Interviewer: The target is an Hpt domain-containing protein from Phenylobacterium, possibly just one domain of it.

Its sequence is: MDDALVEVRRQFRQRCSGDLRALRSAMREPRGIAATSFQTMVHRISGIAGTLGFPELGAAAVEVDRDFSRDAEISLAGLQRLEIALAEVAEPPGDLSAR

The starting design, a 92-residue minibinder, is: MSMRDGLEELRKLRDFLEEAVKRGPEYKKRGPDVEYVYRVARPFARNKKELEILSYAVRHARNFIASGDLFFAKVALAFAQGMVEIFEEALA

Co-folded model of the target and the binder:
Amino acid sequence: MDDALVEVRRQFRQRCSGDLRALRSAMREPRGIAATSFQTMVHRISGIAGTLGFPELGAAAVEVDRDFSRDAEISLAGLQRLEIALAEVAEPPGDLSAR
Amino acid sequence: MSMRDGLEELRKLRDFLEEAVKRGPEYKKRGPDVEYVYRVARPFARNKKELEILSYAVRHARNFIASGDLFFAKVALAFAQGMVEIFEEALA
Repeated sequence: MDDALVEVRRQFRQRCSGDLRALRSAMREPRGIAATSFQTMVHRISGIAGTLGFPELGAAAVEVDRDFSRDAEISLAGLQRLEIALAEVAEPPGDLSAR
Repeated sequence: MSMRDGLEELRKLRDFLEEAVKRGPEYKKRGPDVEYVYRVARPFARNKKELEILSYAVRHARNFIASGDLFFAKVALAFAQGMVEIFEEALA
């Protein structure tokens, strides 16, 4: 199990790189954060991140996901918290493949 | 209902998840009754850690079956295989 979790965590971090780009794109577009694909992305993160040992990302995603489910206004602060947490997971300091 | 019955259901879940990862999202419709897997296996989770492993396997399998997102299947597979190993060791 421990070896399988290491690989799943690695794949999750890779996916978070794409998720981070999608979040940044969604924040730049008037309808970006309302798009179904963005909401689906946030929902998936909220269901997985804590399980894999990324509690800050999980908490940030849960908050944004809850706002979607309530059809509430998504705060800029909430999106920025999610962006920061995604960046920390996607770009780990010691995991640079090209170096 | 025995620990061997639980192991059999856990193996079915693990095998389903392996095939789903290999074949793709459409395999979600071949999923077992994950709630039944939980009910049969839960009595033999002897501590908090084993219960967490079982719960994560079932939760993420359920999410895969509902969504078709293969990443849920990959996460669930890791936990399901761990639970299979726990049961196999206990029955050895």

What is the site like?

Designer: It is mostly helical. The target offers nonpolar surface at Met1, Ala4, Leu5, Val8, Phe12, Ile48 and Leu52, polar groups at Gln11, Thr51 and the backbone of Gly47, and positive charge at Arg15 and Arg44. Every structure and outcome here reflects a computed view of the interface, not a laboratory measurement.

Interviewer: Call the best design so far the template. Which way does affinity move with the binder swap Ala78→Val?

Designer: Upward, in the prediction. The starting design has no reliable placement on the target, whereas here Val78, in binder helix 5, rests against target Met1, Ala4 and Leu5. The larger, branched side chain probably fills nonpolar space that alanine cannot reach. This variant becomes the template.

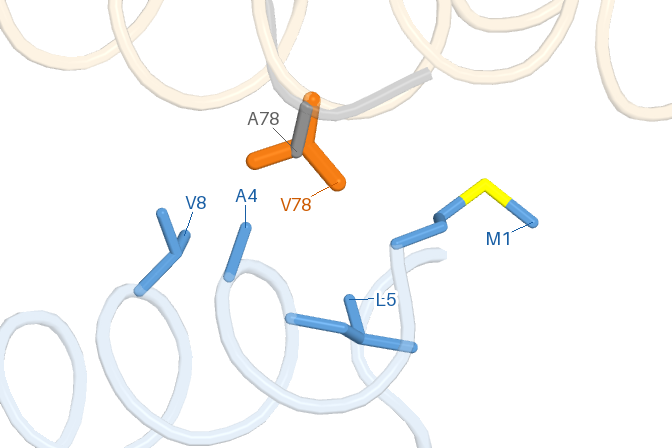
Ala78→Val is shown with the old side chain in gray, the new one in orange, and target Met1, Ala4, Leu5 and Val8 in blue. The close-ups each come from a single predicted structure, whose polar contacts are dashed; a bond that most other predictions lack is treated as absent in the text.

Interviewer: Any binding penalty from Lys74→Arg?

Designer: None is predicted, and no bonus either. At this helix 5 position, lysine and arginine both just graze target Val8 and Gln11. Exchanging one long, positive side chain for another seems to matter little where contact is so light. The template keeps Lys74.

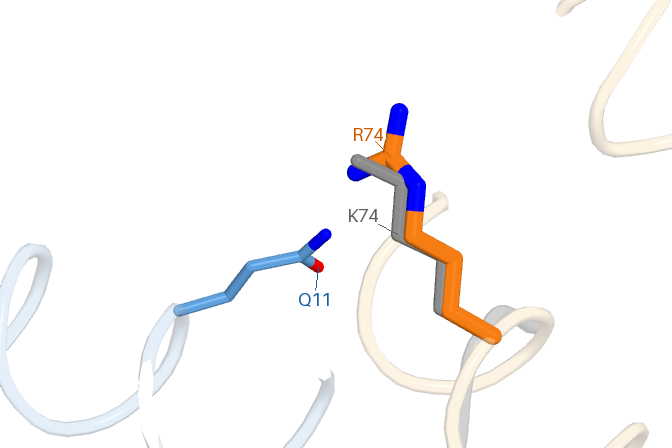
Lys74→Arg is shown beside target Gln11.

Interviewer: Asn63→Ser: good idea or bad idea for binding?

Designer: Good idea; predicted affinity rises. Neither side chain at this spot in binder helix 4 keeps in touch with the target, so the contacts don't explain the gain. Ser63 joins Val78 in the template.

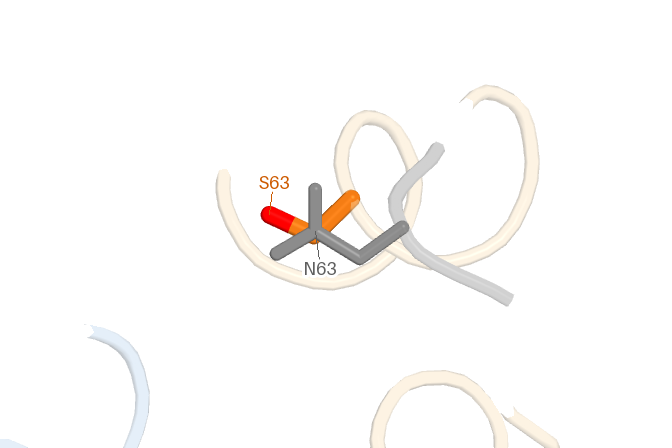
Asn63→Ser is shown, with no target residue near enough to draw.

Interviewer: Is Asp69→Glu deleterious to binding?

Designer: No, it is modelled as neutral. In this template, Asp69 sits in a binder loop and only brushes target Arg15 and Arg44. Glutamate keeps the negative charge, reaches farther and lies against target Thr40, while binder His60 gains a hydrogen bond to the backbone of target Gly47. These changes bring no net advantage, so Asp69 stays.

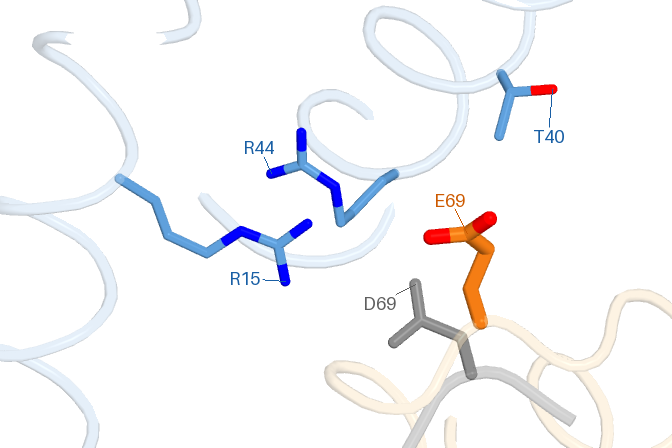
Asp69→Glu is shown with target Arg15, Thr40 and Arg44.

Interviewer: If we swap in Phe79→Ile, does the binder hold onto the target any differently?

Designer: Yes, it is predicted to lose much of its hold. Phe79, in helix 5, presses against target Leu5 and Thr51, and with isoleucine the binder has no dependable placement. Both side chains are hydrophobic, which suggests that the ring's reach or flat shape matters here. Phe79 is retained.

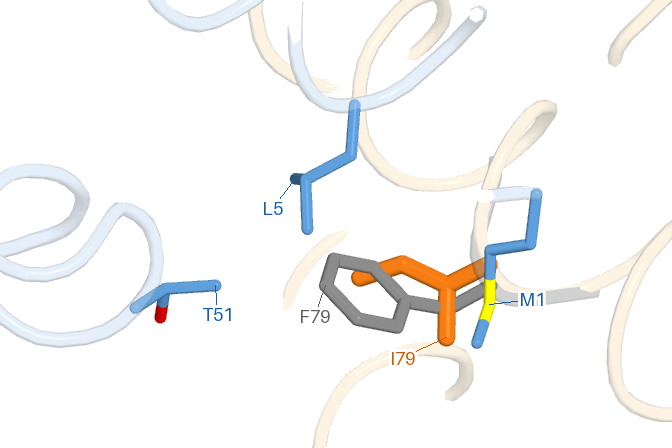
Phe79→Ile is shown with target Met1, Leu5 and Thr51, the variant overlaid on the template's pose.

Interviewer: Should Lys74→Trp be considered a downgrade from the template?

Designer: Yes, a large predicted downgrade. Lysine only skims target Val8 and Gln11, yet with tryptophan the whole docking becomes uncertain. Since arginine is tolerated, the position may suit a flexible, charged side chain and have trouble housing a bulky, rigid ring system. Light contact doesn't mean that anything fits, and Lys74 stays.

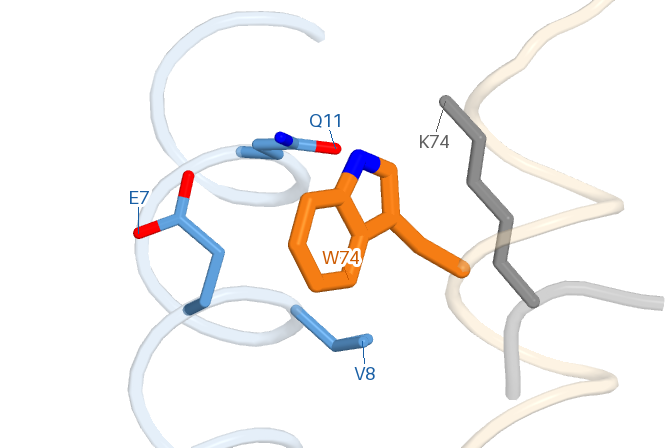
Lys74→Trp is shown with target Glu7, Val8 and Gln11.

Interviewer: Which direction does affinity move with Phe71→Gln?

Designer: Sharply upward, as computed. Phe71, in helix 5, lies against target Val8, Gln11, Phe12, Arg15 and Ile48. Glutamine still nestles against Phe12 and Ile48, and adds hydrogen bonds to target Arg15 and Arg44. Elsewhere, binder His60 gains a hydrogen bond to the target's Gly47 backbone, and binder Val75 settles against target Val8 and Leu52.

This patch mixes nonpolar surface with arginines, and an amide can accept hydrogen bonds that a phenyl ring cannot readily take. Removing the ring may also let the helix seat more closely. Gln71 enters the template.

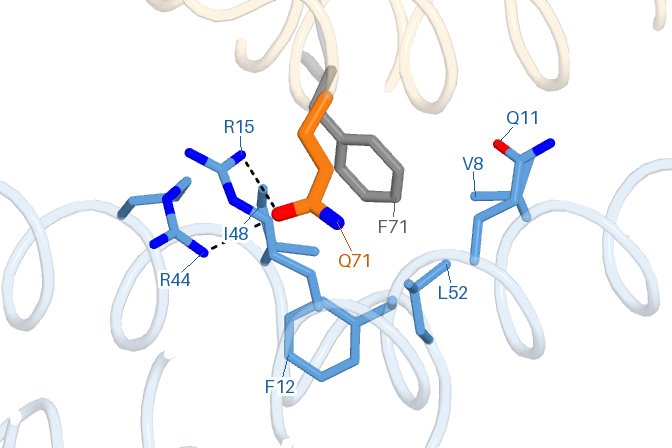
Phe71→Gln is shown among target Val8, Gln11, Phe12, Arg15, Arg44, Ile48 and Leu52.

Interviewer: Does Tyr56→Gln carry a binding penalty?

Designer: Neither a penalty nor a bonus is expected. Tyr56, in helix 4, leans on target Thr51, and glutamine keeps that contact while adding a hydrogen bond to it. Binder Lys74 also gains a hydrogen bond to target Gln11, but binder His60 loses its bond to the target's Gly47 backbone. The gains and the loss may offset each other. The template keeps Tyr56.

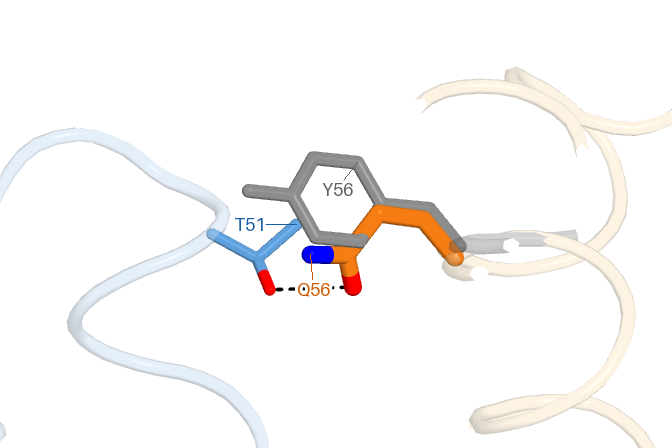
Tyr56→Gln is shown beside target Thr51.

Interviewer: Is Gln71→Thr a good or a bad idea for binding?

Designer: A bad idea; predicted binding drops steeply. Threonine keeps the hydrogen bond to target Arg15 and the contact with Ile48, but no longer engages Arg44 or Phe12. Binder Phe72 picks up target Gly47, while binder Val75 loses target Val8 and Leu52, and binder Val78 loses target Met1. Threonine is polar but probably too short to span this patch. Gln71 remains.

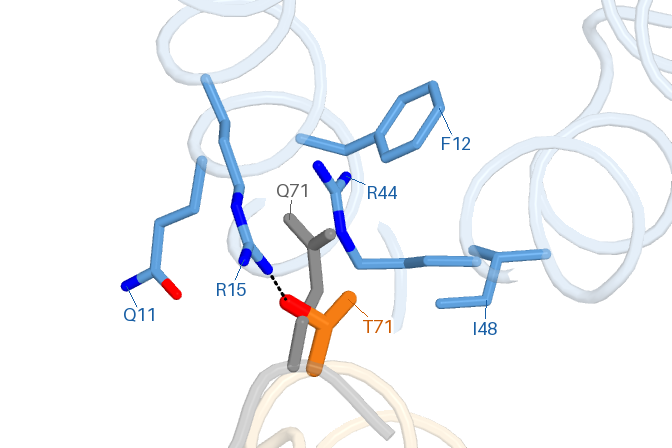
Gln71→Thr is shown with target Gln11, Phe12, Arg15, Arg44 and Ile48.

Interviewer: Is Phe72→Tyr deleterious?

Designer: Yes, severely so in the prediction. Phe72, in helix 5, sits against target Arg44 and Ile48. With tyrosine, the binder adopts a different pose in which this residue has no lasting contact. The only addition is a hydroxyl, which may lack room or a hydrogen-bond partner in the original arrangement. Phe72 stays.

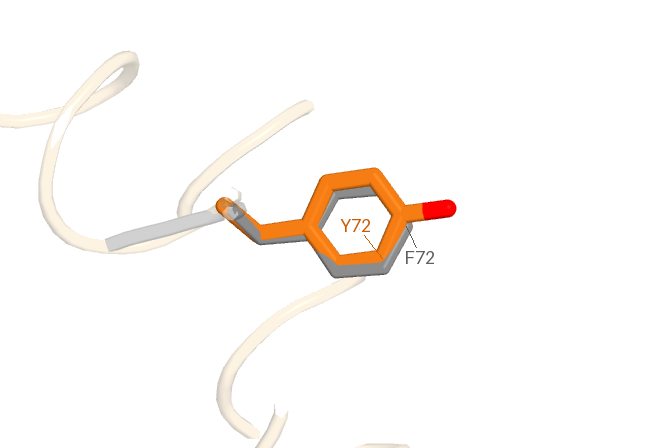
Phe72→Tyr is shown with the template overlaid on the variant's pose and no target residue near enough to draw.

Interviewer: With His60→Val, does the binder grip the target any differently?

Designer: Yes, its modelled grip weakens. From helix 4, His60 hydrogen-bonds to the target's Gly47 backbone and to Thr51, and also rests on that threonine. Valine's short, nonpolar side chain cannot make those bonds and scarcely reaches either residue, which likely explains the decline. Binder Val75 also loses target Val8. His60 is kept.

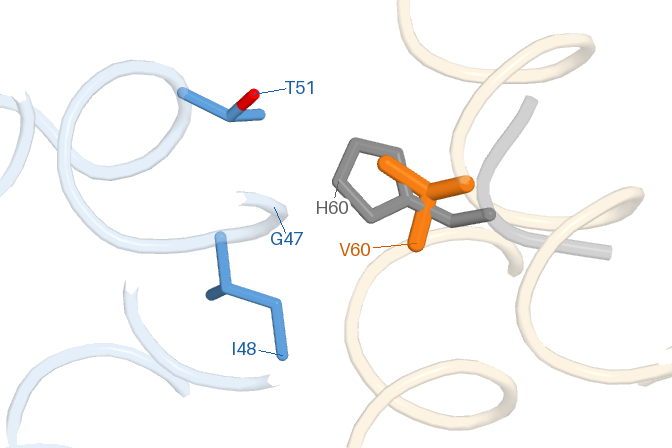
His60→Val is shown with target Gly47, Ile48 and Thr51.

Interviewer: Would Ile53→Phe count as a downgrade?

Designer: No, it is predicted to be essentially a lateral move. Either side chain at this helix 4 position lies against target Met1, and the larger ring finds no further partner. The template keeps Ile53.

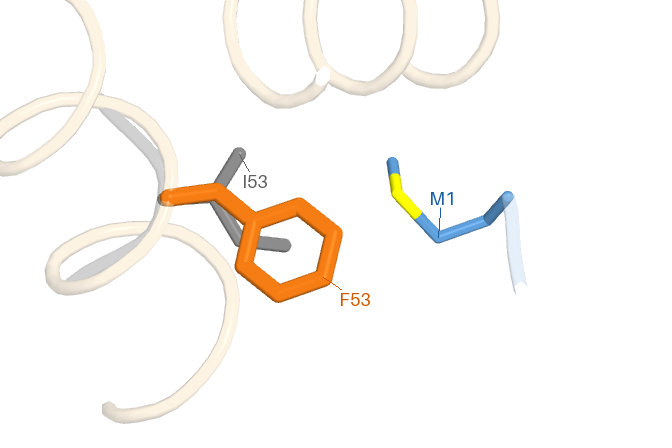
Ile53→Phe is shown beside target Met1.

Interviewer: Where does affinity go with Gln71→Leu?

Designer: Downward, according to the prediction. Leucine fits against target Phe12, Arg15 and Ile48, but its side chain cannot hydrogen-bond to the arginines. Binder Val75 also loses target Val8 and Leu52. There are gains: binder Asp69 and Phe72 pack against target Arg44 and Gly47 respectively, and binder Lys74 hydrogen-bonds to target Gln11. Apparently they don't compensate.

Taken with phenylalanine and threonine, this suggests that position 71 needs both reach and a polar tip. Gln71 stays.

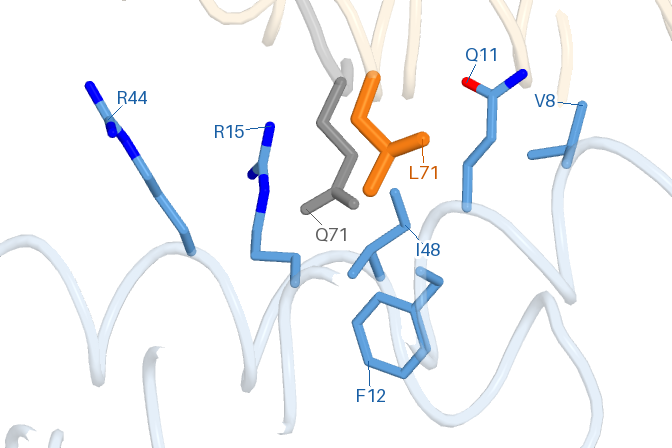
Gln71→Leu is shown among target Val8, Gln11, Phe12, Arg15, Arg44 and Ile48.

Interviewer: Any penalty from Asp69→Phe?

Designer: Yes, a heavy predicted penalty. In the current template, Asp69 forms salt bridges with target Arg15 and Arg44, which it only brushes in the earlier one. Phenylalanine makes no consistent contact, and the binder shifts. Binder Gln71 loses its hydrogen bonds to those arginines, and binder His60 loses its bond to target Thr51. The negative charge plausibly helps hold the wider polar network in place. Asp69 is retained.

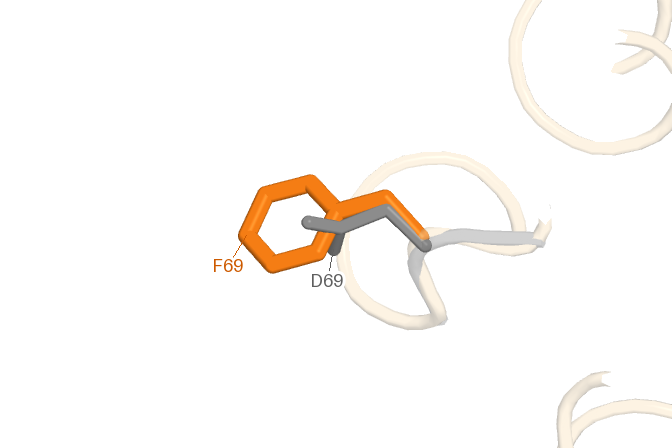
Asp69→Phe is shown with the template superimposed on the variant's pose and no target residue within drawing range.

Interviewer: Ile53→Leu: good idea or bad?

Designer: Neither, really; computed binding holds steady. Leucine gives up isoleucine's regular contact with target Met1, and binder Phe79 loses target Leu5. With phenylalanine also neutral, position 53 appears to contribute little. The template is unchanged.

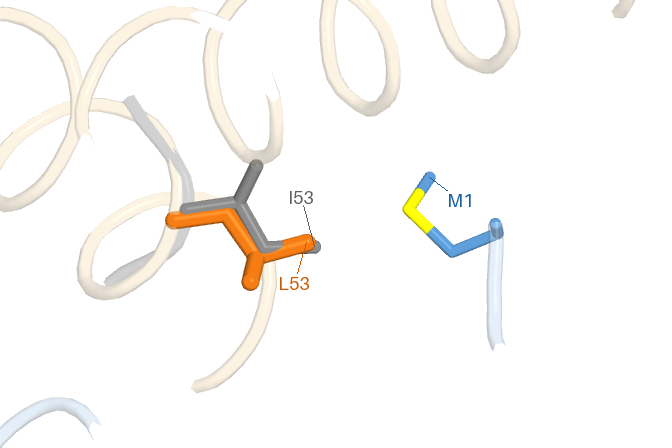
Ile53→Leu is shown beside target Met1.

Interviewer: Is Phe72→Ser deleterious to binding?

Designer: Yes, it is predicted to be highly deleterious. The ring's packing against target Arg44 and Ile48 disappears, serine finds no stable partner on the target, and the binder sits in a different pose. Since both tyrosine and serine fare badly, this position seems to need a sizeable nonpolar side chain without a hydroxyl. Phe72 stays.

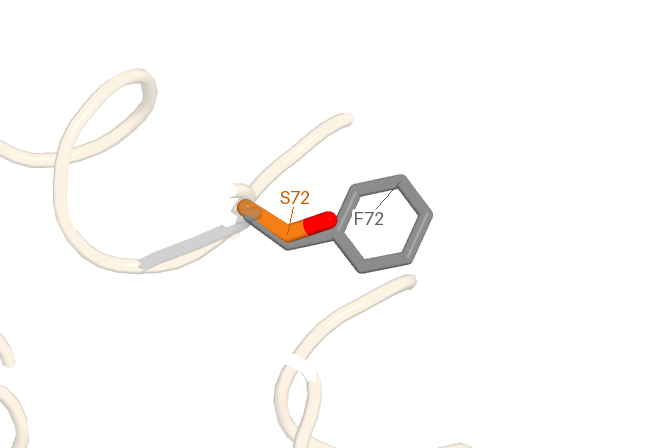
Phe72→Ser is shown with the template overlaid on the variant's pose and no target residue close enough to appear.

Interviewer: Which design comes out best overall?

Designer: The one carrying Asn63→Ser + Phe71→Gln + Ala78→Val. It is predicted to bind far better than the start, and its interface is modelled with confidence, though whether it really binds is unknown.

Its sequence is: MSMRDGLEELRKLRDFLEEAVKRGPEYKKRGPDVEYVYRVARPFARNKKELEILSYAVRHARSFIASGDLQFAKVALVFAQGMVEIFEEALA

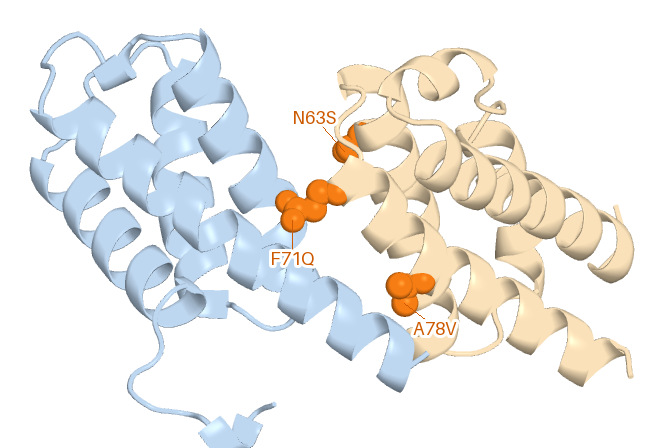
The whole final complex is shown with the target in pale blue, the binder in pale orange, and the side chains that differ from the start as orange spheres.

Interviewer: So what does this target want from a binder?

Designer: The predictions favor nonpolar packing alongside well-placed polar groups. On binder helix 5, that means valine at 78 against target Met1, Ala4, Leu5 and Val8, with binder Val75, which no variant alters, against target Val8 and Leu52. They favor phenylalanine at 72, facing target Arg44 and Ile48, and at 79, facing target Met1, Leu5 and Thr51.

For target Arg15 and Arg44, they favor an acidic residue at binder 69 and glutamine's long, amide-tipped side chain at 71. Binder His60 supplies hydrogen bonds to target Gly47 and Thr51, and binder Arg59 also bonds to that threonine. Serine is preferred to asparagine at binder 63, for reasons that remain unclear, while binder positions 53 and 56 tolerate the swaps tried.

In the binder, the predictions argue against a bulky aromatic at 69 or 74, a short or purely nonpolar side chain at 71, a hydroxyl at 72, isoleucine in place of the ring at 79, and giving up hydrogen bonding at 60.